User: The target is a Desulfovibrio antibiotic biosynthesis monooxygenase: MTSHVRVTAVLIALPGKSDAVKAAIETVVPHTRKEEGCIQYDPHRCTTDSNKFLFFEEWVSQDHLDAHLHQPHLLAFREKVSGLLAHAPEVLVWKPL

The starting nanobody, numbered sequentially like the target: QVQLQESGGGLVQPGGSLRLSCAASGSLSSNNAMGWYRQTPGNQRELVATISSGGRTNYADSLKGRFTISRENAENTVYLQMNSLKPEDTAIYYCKYIALRYLSVKGDYWGQGTQVTVSS

Co-folded model of the target and the binder:
């Protein structure tokens, strides 16, 4: 069995754009959760900075994550948020201790 | 940098076929996707089909069955076979290289586009 892939992604909205980022997230989440190999796909909003969002994700394998990155719903999401963010998202891949 | 060279567009009668090709060169990642989008005047580019370096395909629902995307990894070339063409398929077809960066379009590249015209 291949190791699960665990990902965090941090998005910071431009001033005045956080509701648009939230709406885009709400649209993409149900489609992503239906994908083969999606174990966890959970967005969060920071309690001390309403412009800051966190995805916590877990995928069965790298191949499943690669398939996710190429799905029409995610490609559309990428285009939608690219003009709404203060800078490029911070994306990290993790292993359990 | 990625460079894309598209070919295969042109004029064809309704019911005809065309095969588009797009060759990618430059600093390619081992894990990427390539595909085709199309654009009609006054409209946004729309997805036609994509194929990953691992061979996974996605198609726009309305085009499934008439168009087939394939990929030759040795030459980093993708093909779009378009069959049973209709006047509404007339558009500029753009090749796209997708770096598969999560939540970022950085490293994605567009081709210059090739015109497909379906007319009597």
């Amino acid at each position: 069995m291949t190791s699960h892939v665990r990902v965090t992604a941090v998005l910071i909205a431009l001033p005045g754009k956080s509701d648009a980022v939230k709406a885009a997230i709400e649209t993409v989440v149900p489609h992503t959760r239906k994908e083969e190999g999606c174990i966890q796909y959970d967005p969060h909003r920071c309690t001390t900075d309403s412009n800051k969002f966190l995805f916590f994700e877990e995928w069965v394998s790298q191949d499943h994550l690669d398939a996710h990155l190429h799905q029409p719903h995610l490609l559309a999401f990428r285009e939608k948020v690219s003009g709404l963010l203060a800078h490029a998202p911070e994306v990290l891949v993790w292993k359990p201790l | 940098q990625v460079q894309l060279q598209e070919s295969g567009g042109g004029l064809v009668q309704p019911g005809g076929s065309l095969r588009l090709s797009c060759a990618a060169s430059g600093s390619l990642s081992s894990n990427n996707a390539m595909g085709w989008y199309r654009q009609t005047p006054g409209n946004q580019r729309e997805l036609v089909a994509t194929i990953s370096s691992g061979g996974r395909t996605n198609y726009a629902d309305s085009l499934k069955g008439r168009f087939t995307i394939s990929r030759e990894n040795a030459e980093n070339t993708v093909y779009l076979q378009m069959n049973s063409l209709k006047p509404e398929d007339t558009a500029i077809y753009y090749c796209k290289y997708i770096a598969l960066r999560y939540l970022s379009v950085k490293g994605d590249y567009w081709g210059q586009g090739t015109q497909v015209t379906v007319s009597s």

All structures and binding effects here are computed predictions, not measurements.

The first trial mutates the binder's CDR3 with L100F and S104T. L100 rests against target L69 and H70, and S104's backbone hydrogen-bonds to target R78. How does recognition change?

Model: Predicted recognition worsens sharply, and the starting design remains the current lead. The variant has no reliable placement, so contacts cannot explain why.

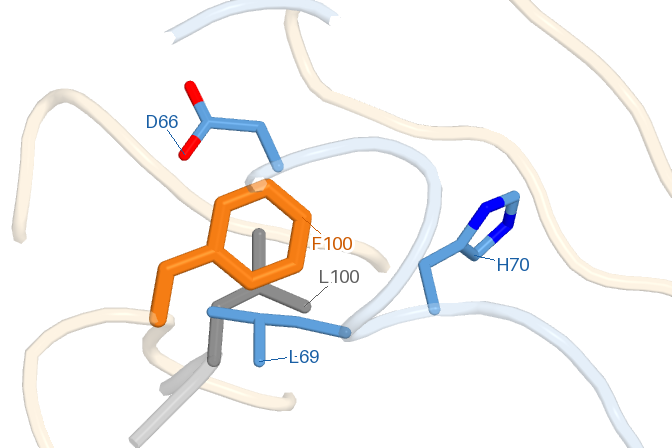
L100F near target D66, L69 and H70, overlaid on the earlier pose, with the old side chain gray, the new one orange and target residues blue. Dashes in these pictures mark polar contacts in a single prediction; the text counts only contacts that most of the models share.

User: What do A33T and S104D do to affinity? A33, in CDR1, touches target H70, and S104 has that backbone bond.

Model: They reduce predicted affinity. The pose is again uncertain, and neither mutation can be singled out.

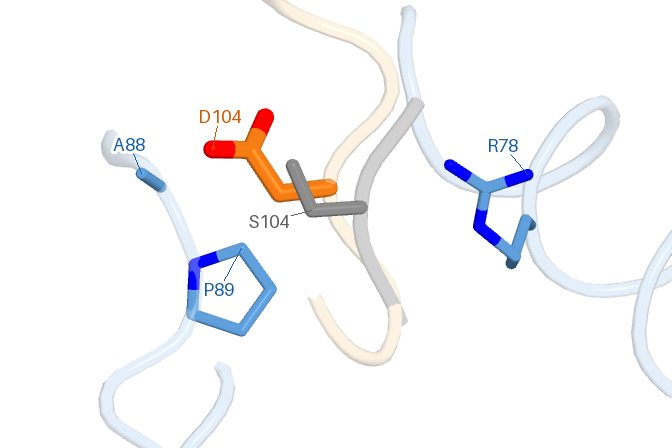
S104D with target R78, A88 and P89.

User: Is binding worse or better with L100Y and S104F, at the same contacts with target L69, H70 and R78?

Model: Much worse, the model predicts, with no dependable pose. Larger side chains may fit poorly here, but every trial changing L100 also changes S104, so the cause stays open.

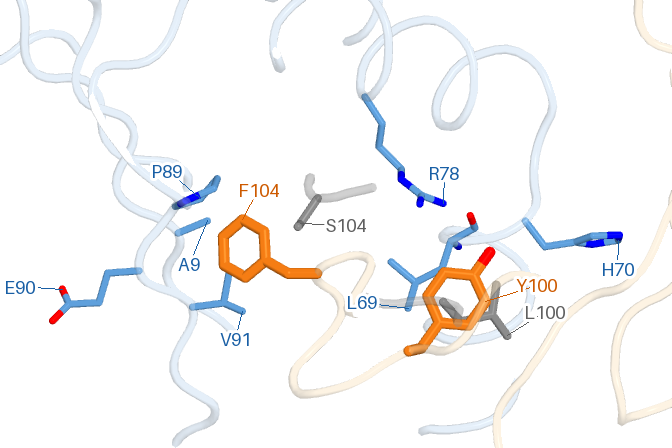
L100Y and S104F overlaid on the earlier pose, near target L69, H70, R78 and P89.

User: In CDR2, R56 touches target A67, while N58 hydrogen-bonds to target H70 and meets P72. Would R56S with N58Y disrupt binding?

Model: No, predicted binding looks about the same, and the current lead stays. S56 only grazes target H70, while Y58 lies against H70, Q71 and P72 and hydrogen-bonds to Q71. Gains and losses may cancel.

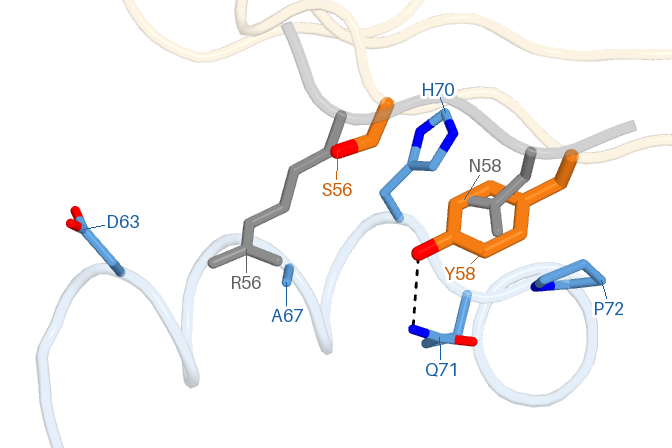
N58Y and R56S with target A67, H70, Q71 and P72.

User: Is N58F alone, replacing that hydrogen-bonding asparagine, a gain-of-affinity mutation?

Model: Yes, predicted affinity improves, making this the current lead. F58 covers target A67, H70, Q71 and P72, and binder T50 gains a hydrogen bond to H70's backbone. The ring's broad contact probably outweighs the asparagine's lost bonds.

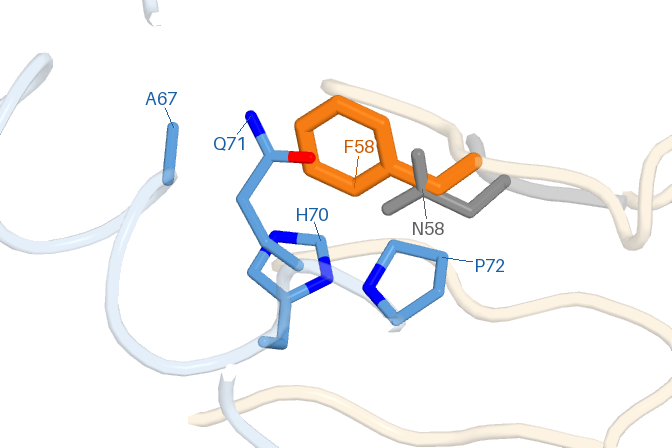
N58F with target A67, H70, Q71 and P72.

User: In CDR3, Y102 contacts target A9, L69 and V91 and hydrogen-bonds to E57, while V105 brushes target R78 and E79. How do Y102M and V105Q change affinity?

Model: They leave predicted affinity about level and are not kept. M102 meets target V7, L69 and V91, and Q105 makes only faint contact. Hydrophobic packing may make up for the missing E57 bond.

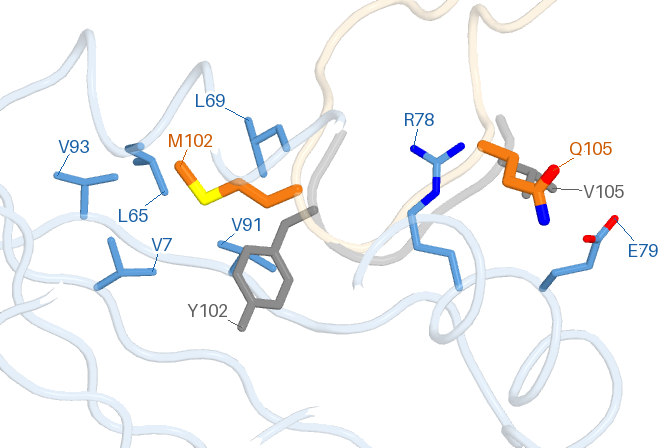
Y102M and V105Q with target V7, L69, V91, R78 and E79.

User: How does F58I, replacing the ring over target A67, H70, Q71 and P72, alter recognition?

Model: Modelled recognition worsens. I58 keeps only target H70 and Q71, and binder T50 loses its bond to H70's backbone. A smaller, branched side chain seems to cover this patch less well.

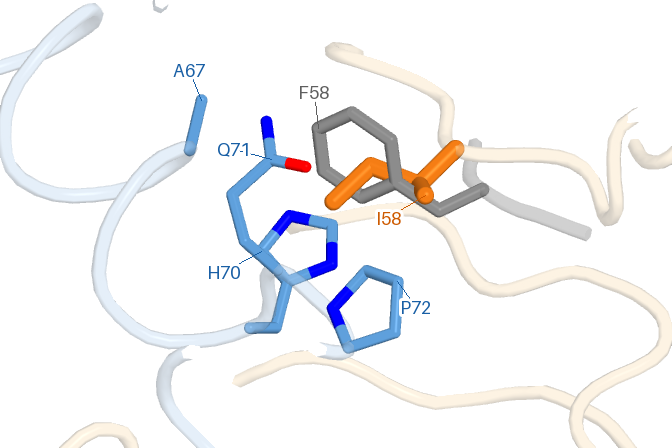
F58I with target A67, H70, Q71 and P72.

User: In CDR2, S52 touches target H70 and G54 has no stable contact. What do S52G and G54K do to affinity?

Model: They raise predicted affinity greatly, and both enter the current lead. G52 scarcely reaches target H70, while K54 forms a salt bridge with target D63. That charge pairing is a plausible cause, though neither mutation is tested alone.

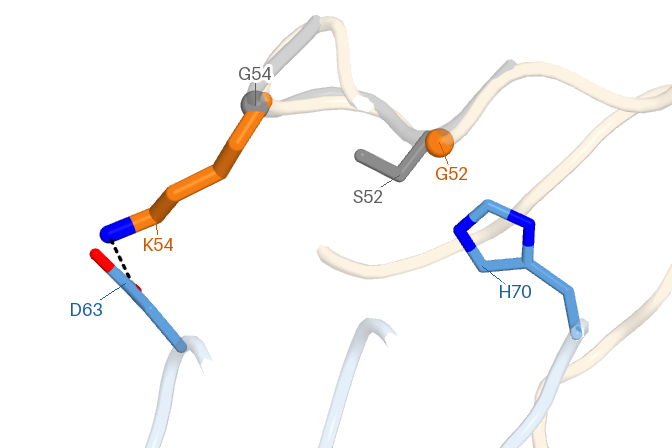
G54K and S52G with target D63 and H70.

User: K106, in CDR3, has no lasting target contact. Is binding worse or better with K106E?

Model: Most likely neither, by the prediction, so the current lead stands. E106 also stays clear of the target, which probably explains why reversing the charge matters little.

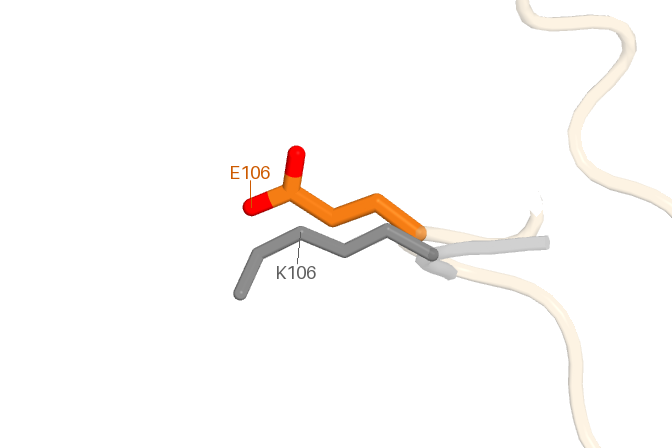
K106E, with no target residue close enough to draw.

User: Would F58I with L103W disrupt binding? F58 covers the patch around target H70, and CDR3's L103 contacts target L11, F77, R78 and P89.

Model: Yes, predicted binding is badly disrupted. I58 loses target A67, while W103 gains target A9 and F55 but loses R78. F58I is unfavorable alone in the earlier lead; the bulky tryptophan may add to the damage.

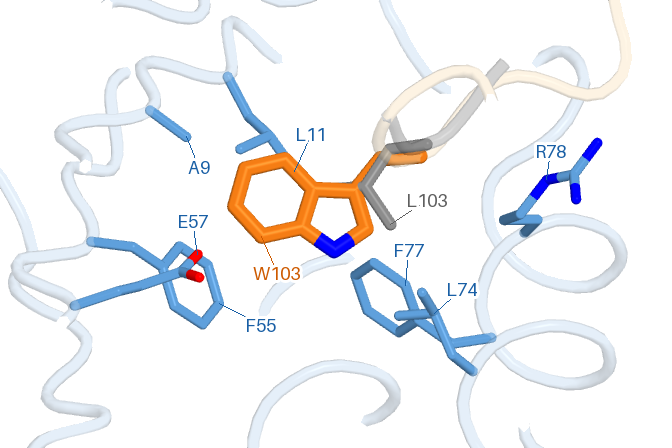
L103W with target A9, L11, F55, F77 and R78.

User: Is F58Y with I98T a gain in affinity? F58 lies on that same patch, and CDR3's I98 rests against target L75.

Model: No, predicted affinity drops steeply. Y58 hydrogen-bonds to target Q71 but leaves A67, and T98 hardly reaches L75. Binder N31, T50 and R56 also lose polar contacts. Reduced hydrophobic contact may contribute, but the two effects cannot be separated.

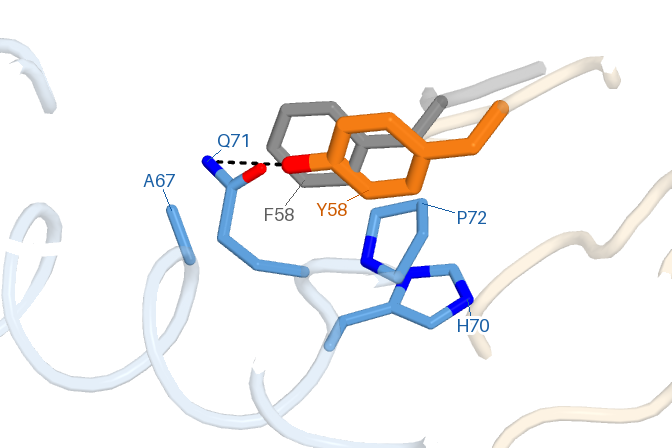
F58Y with target A67, H70, Q71 and P72.

User: How does F58W, a larger ring for target A67, H70, Q71 and P72, change affinity?

Model: It lowers predicted affinity. W58 keeps target H70, Q71 and P72 but misses A67, suggesting that fit matters more than ring size.

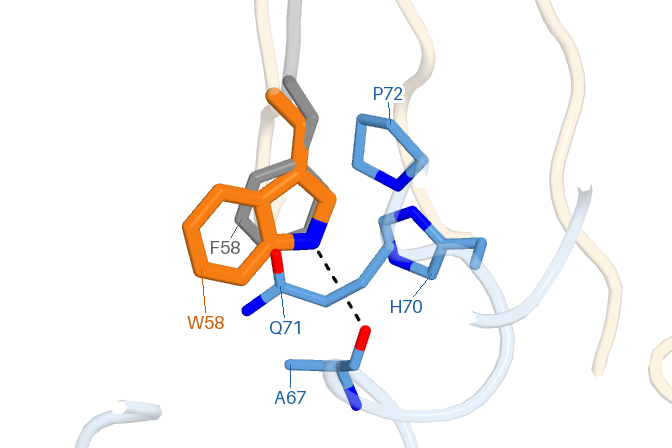
F58W with target A67, H70, Q71 and P72.

User: How does Y102H alter recognition, given the tyrosine's bond to target E57 and contacts with A9, L69 and V91?

Model: Predicted recognition is essentially unchanged, and the tyrosine stays. H102 keeps the bond to target E57 and touches L69 and V91. Methionine also retains L69 and V91, so these may be the contacts that count.

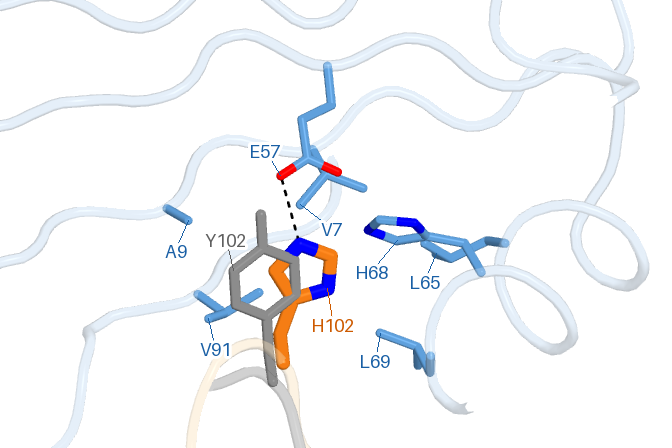
Y102H with target A9, E57, L69 and V91.

User: N31, in CDR1, hydrogen-bonds to target D66. What does N31W do to affinity?

Model: It reduces predicted affinity. W31 still bonds to target D66 and adds packing against D66 and L69, so the contacts do not explain the loss.

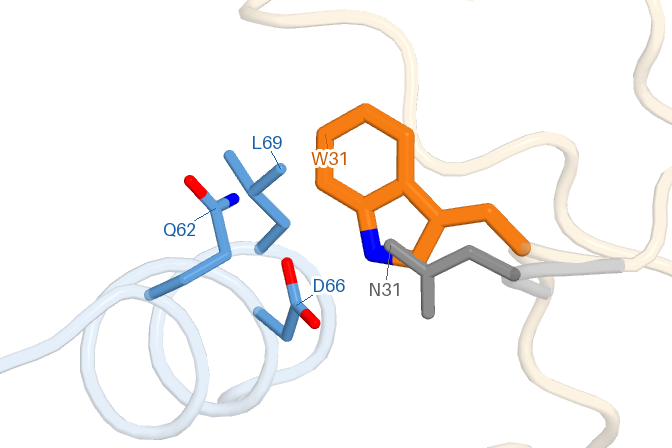
N31W with target Q62, D66 and L69.

User: A33 touches target H70, and CDR2's T50 hydrogen-bonds to H70's side chain and backbone. Is binding worse or better with A33V and T50V?

Model: Far worse, according to the model. V33 still touches target H70, but V50 meets L75 instead, and binder K54 and R56 lose their salt bridges. Removing threonine's hydroxyl is a likely cause, though crowding by V33 could contribute.

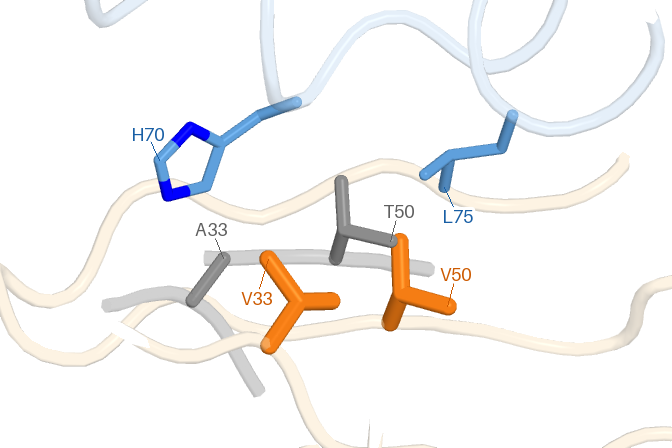
T50V and A33V with target H70 and L75.

User: Would F58N, restoring asparagine in place of the ring over target A67, H70, Q71 and P72, disrupt binding?

Model: Yes, predicted binding weakens. N58 hydrogen-bonds to target H70 and Q71 but loses the packing against A67 and H70. Polar bonds again seem a poor substitute for phenylalanine's fit.

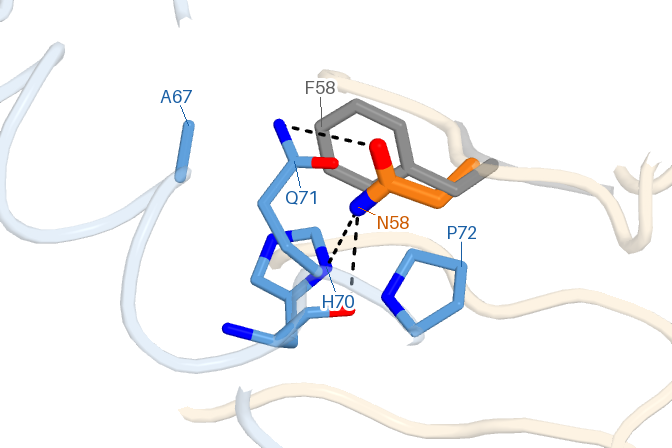
F58N with target A67, H70, Q71 and P72.

User: V105 now touches target S82, and K106 still has no stable contact. Is V105G with K106E a gain in affinity?

Model: Yes, predicted affinity improves, and both join the current lead. G105 just skims target R78, E106 stays clear, and binder K96 loses its salt bridge with target E79. K106E alone changes little, which points to the glycine or the combination. The contacts show no clear gain, but glycine may let the loop settle more comfortably.

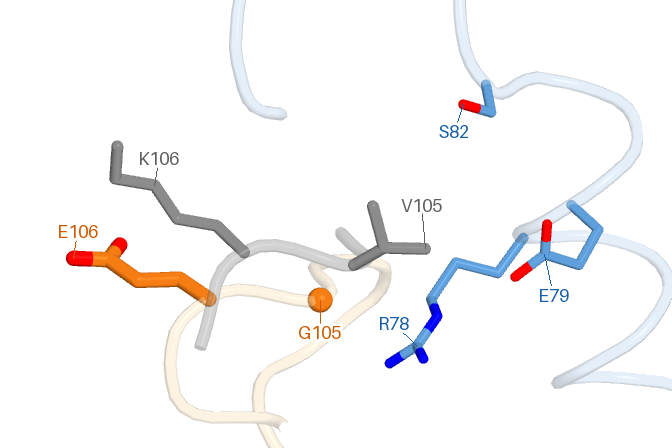
V105G and K106E with target R78, E79 and S82.

User: Which design is best overall?

Model: The one carrying S52G, G54K, N58F, V105G and K106E. It has a confidently modelled interface and is predicted to bind far better than the start: QVQLQESGGGLVQPGGSLRLSCAASGSLSSNNAMGWYRQTPGNQRELVATIGSKGRTFYADSLKGRFTISRENAENTVYLQMNSLKPEDTAIYYCKYIALRYLSGEGDYWGQGTQVTVSS

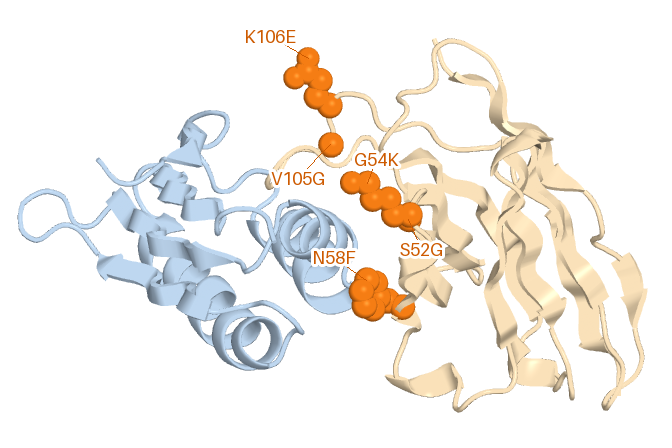
The final complex, with the target pale blue, the binder pale orange and side chains that differ from the start as orange spheres.

User: What does this target want from a binder?

Model: The predictions favor close packing around target H70, flanked by complementary charges. Binder position 58 does best with phenylalanine, the only residue tried there that also reaches target A67. Beside H70, they favor keeping the binder's small A33 and hydrogen-bonding T50. Binder K54, introduced with G52, pairs with target D63 and D66, while binder R56 pairs with target E36 and binder D108 with target R78.

In CDR3, hydrophobic L100 meets target L69 and H70, L103 meets target L11, L74, F77 and P89, and S104's backbone bonds to target R78. Binder position 102, facing target L69 and V91, appears to accept tyrosine, histidine or methionine. Glycine at 105 is favored alongside E106.

The predictions argue against isoleucine, tryptophan or asparagine at binder position 58, and tryptophan at 31. Bulkier residues at 33, 100, 103 and 104, threonine at 98 and valine at 50 also look risky, though each appears only in paired mutations.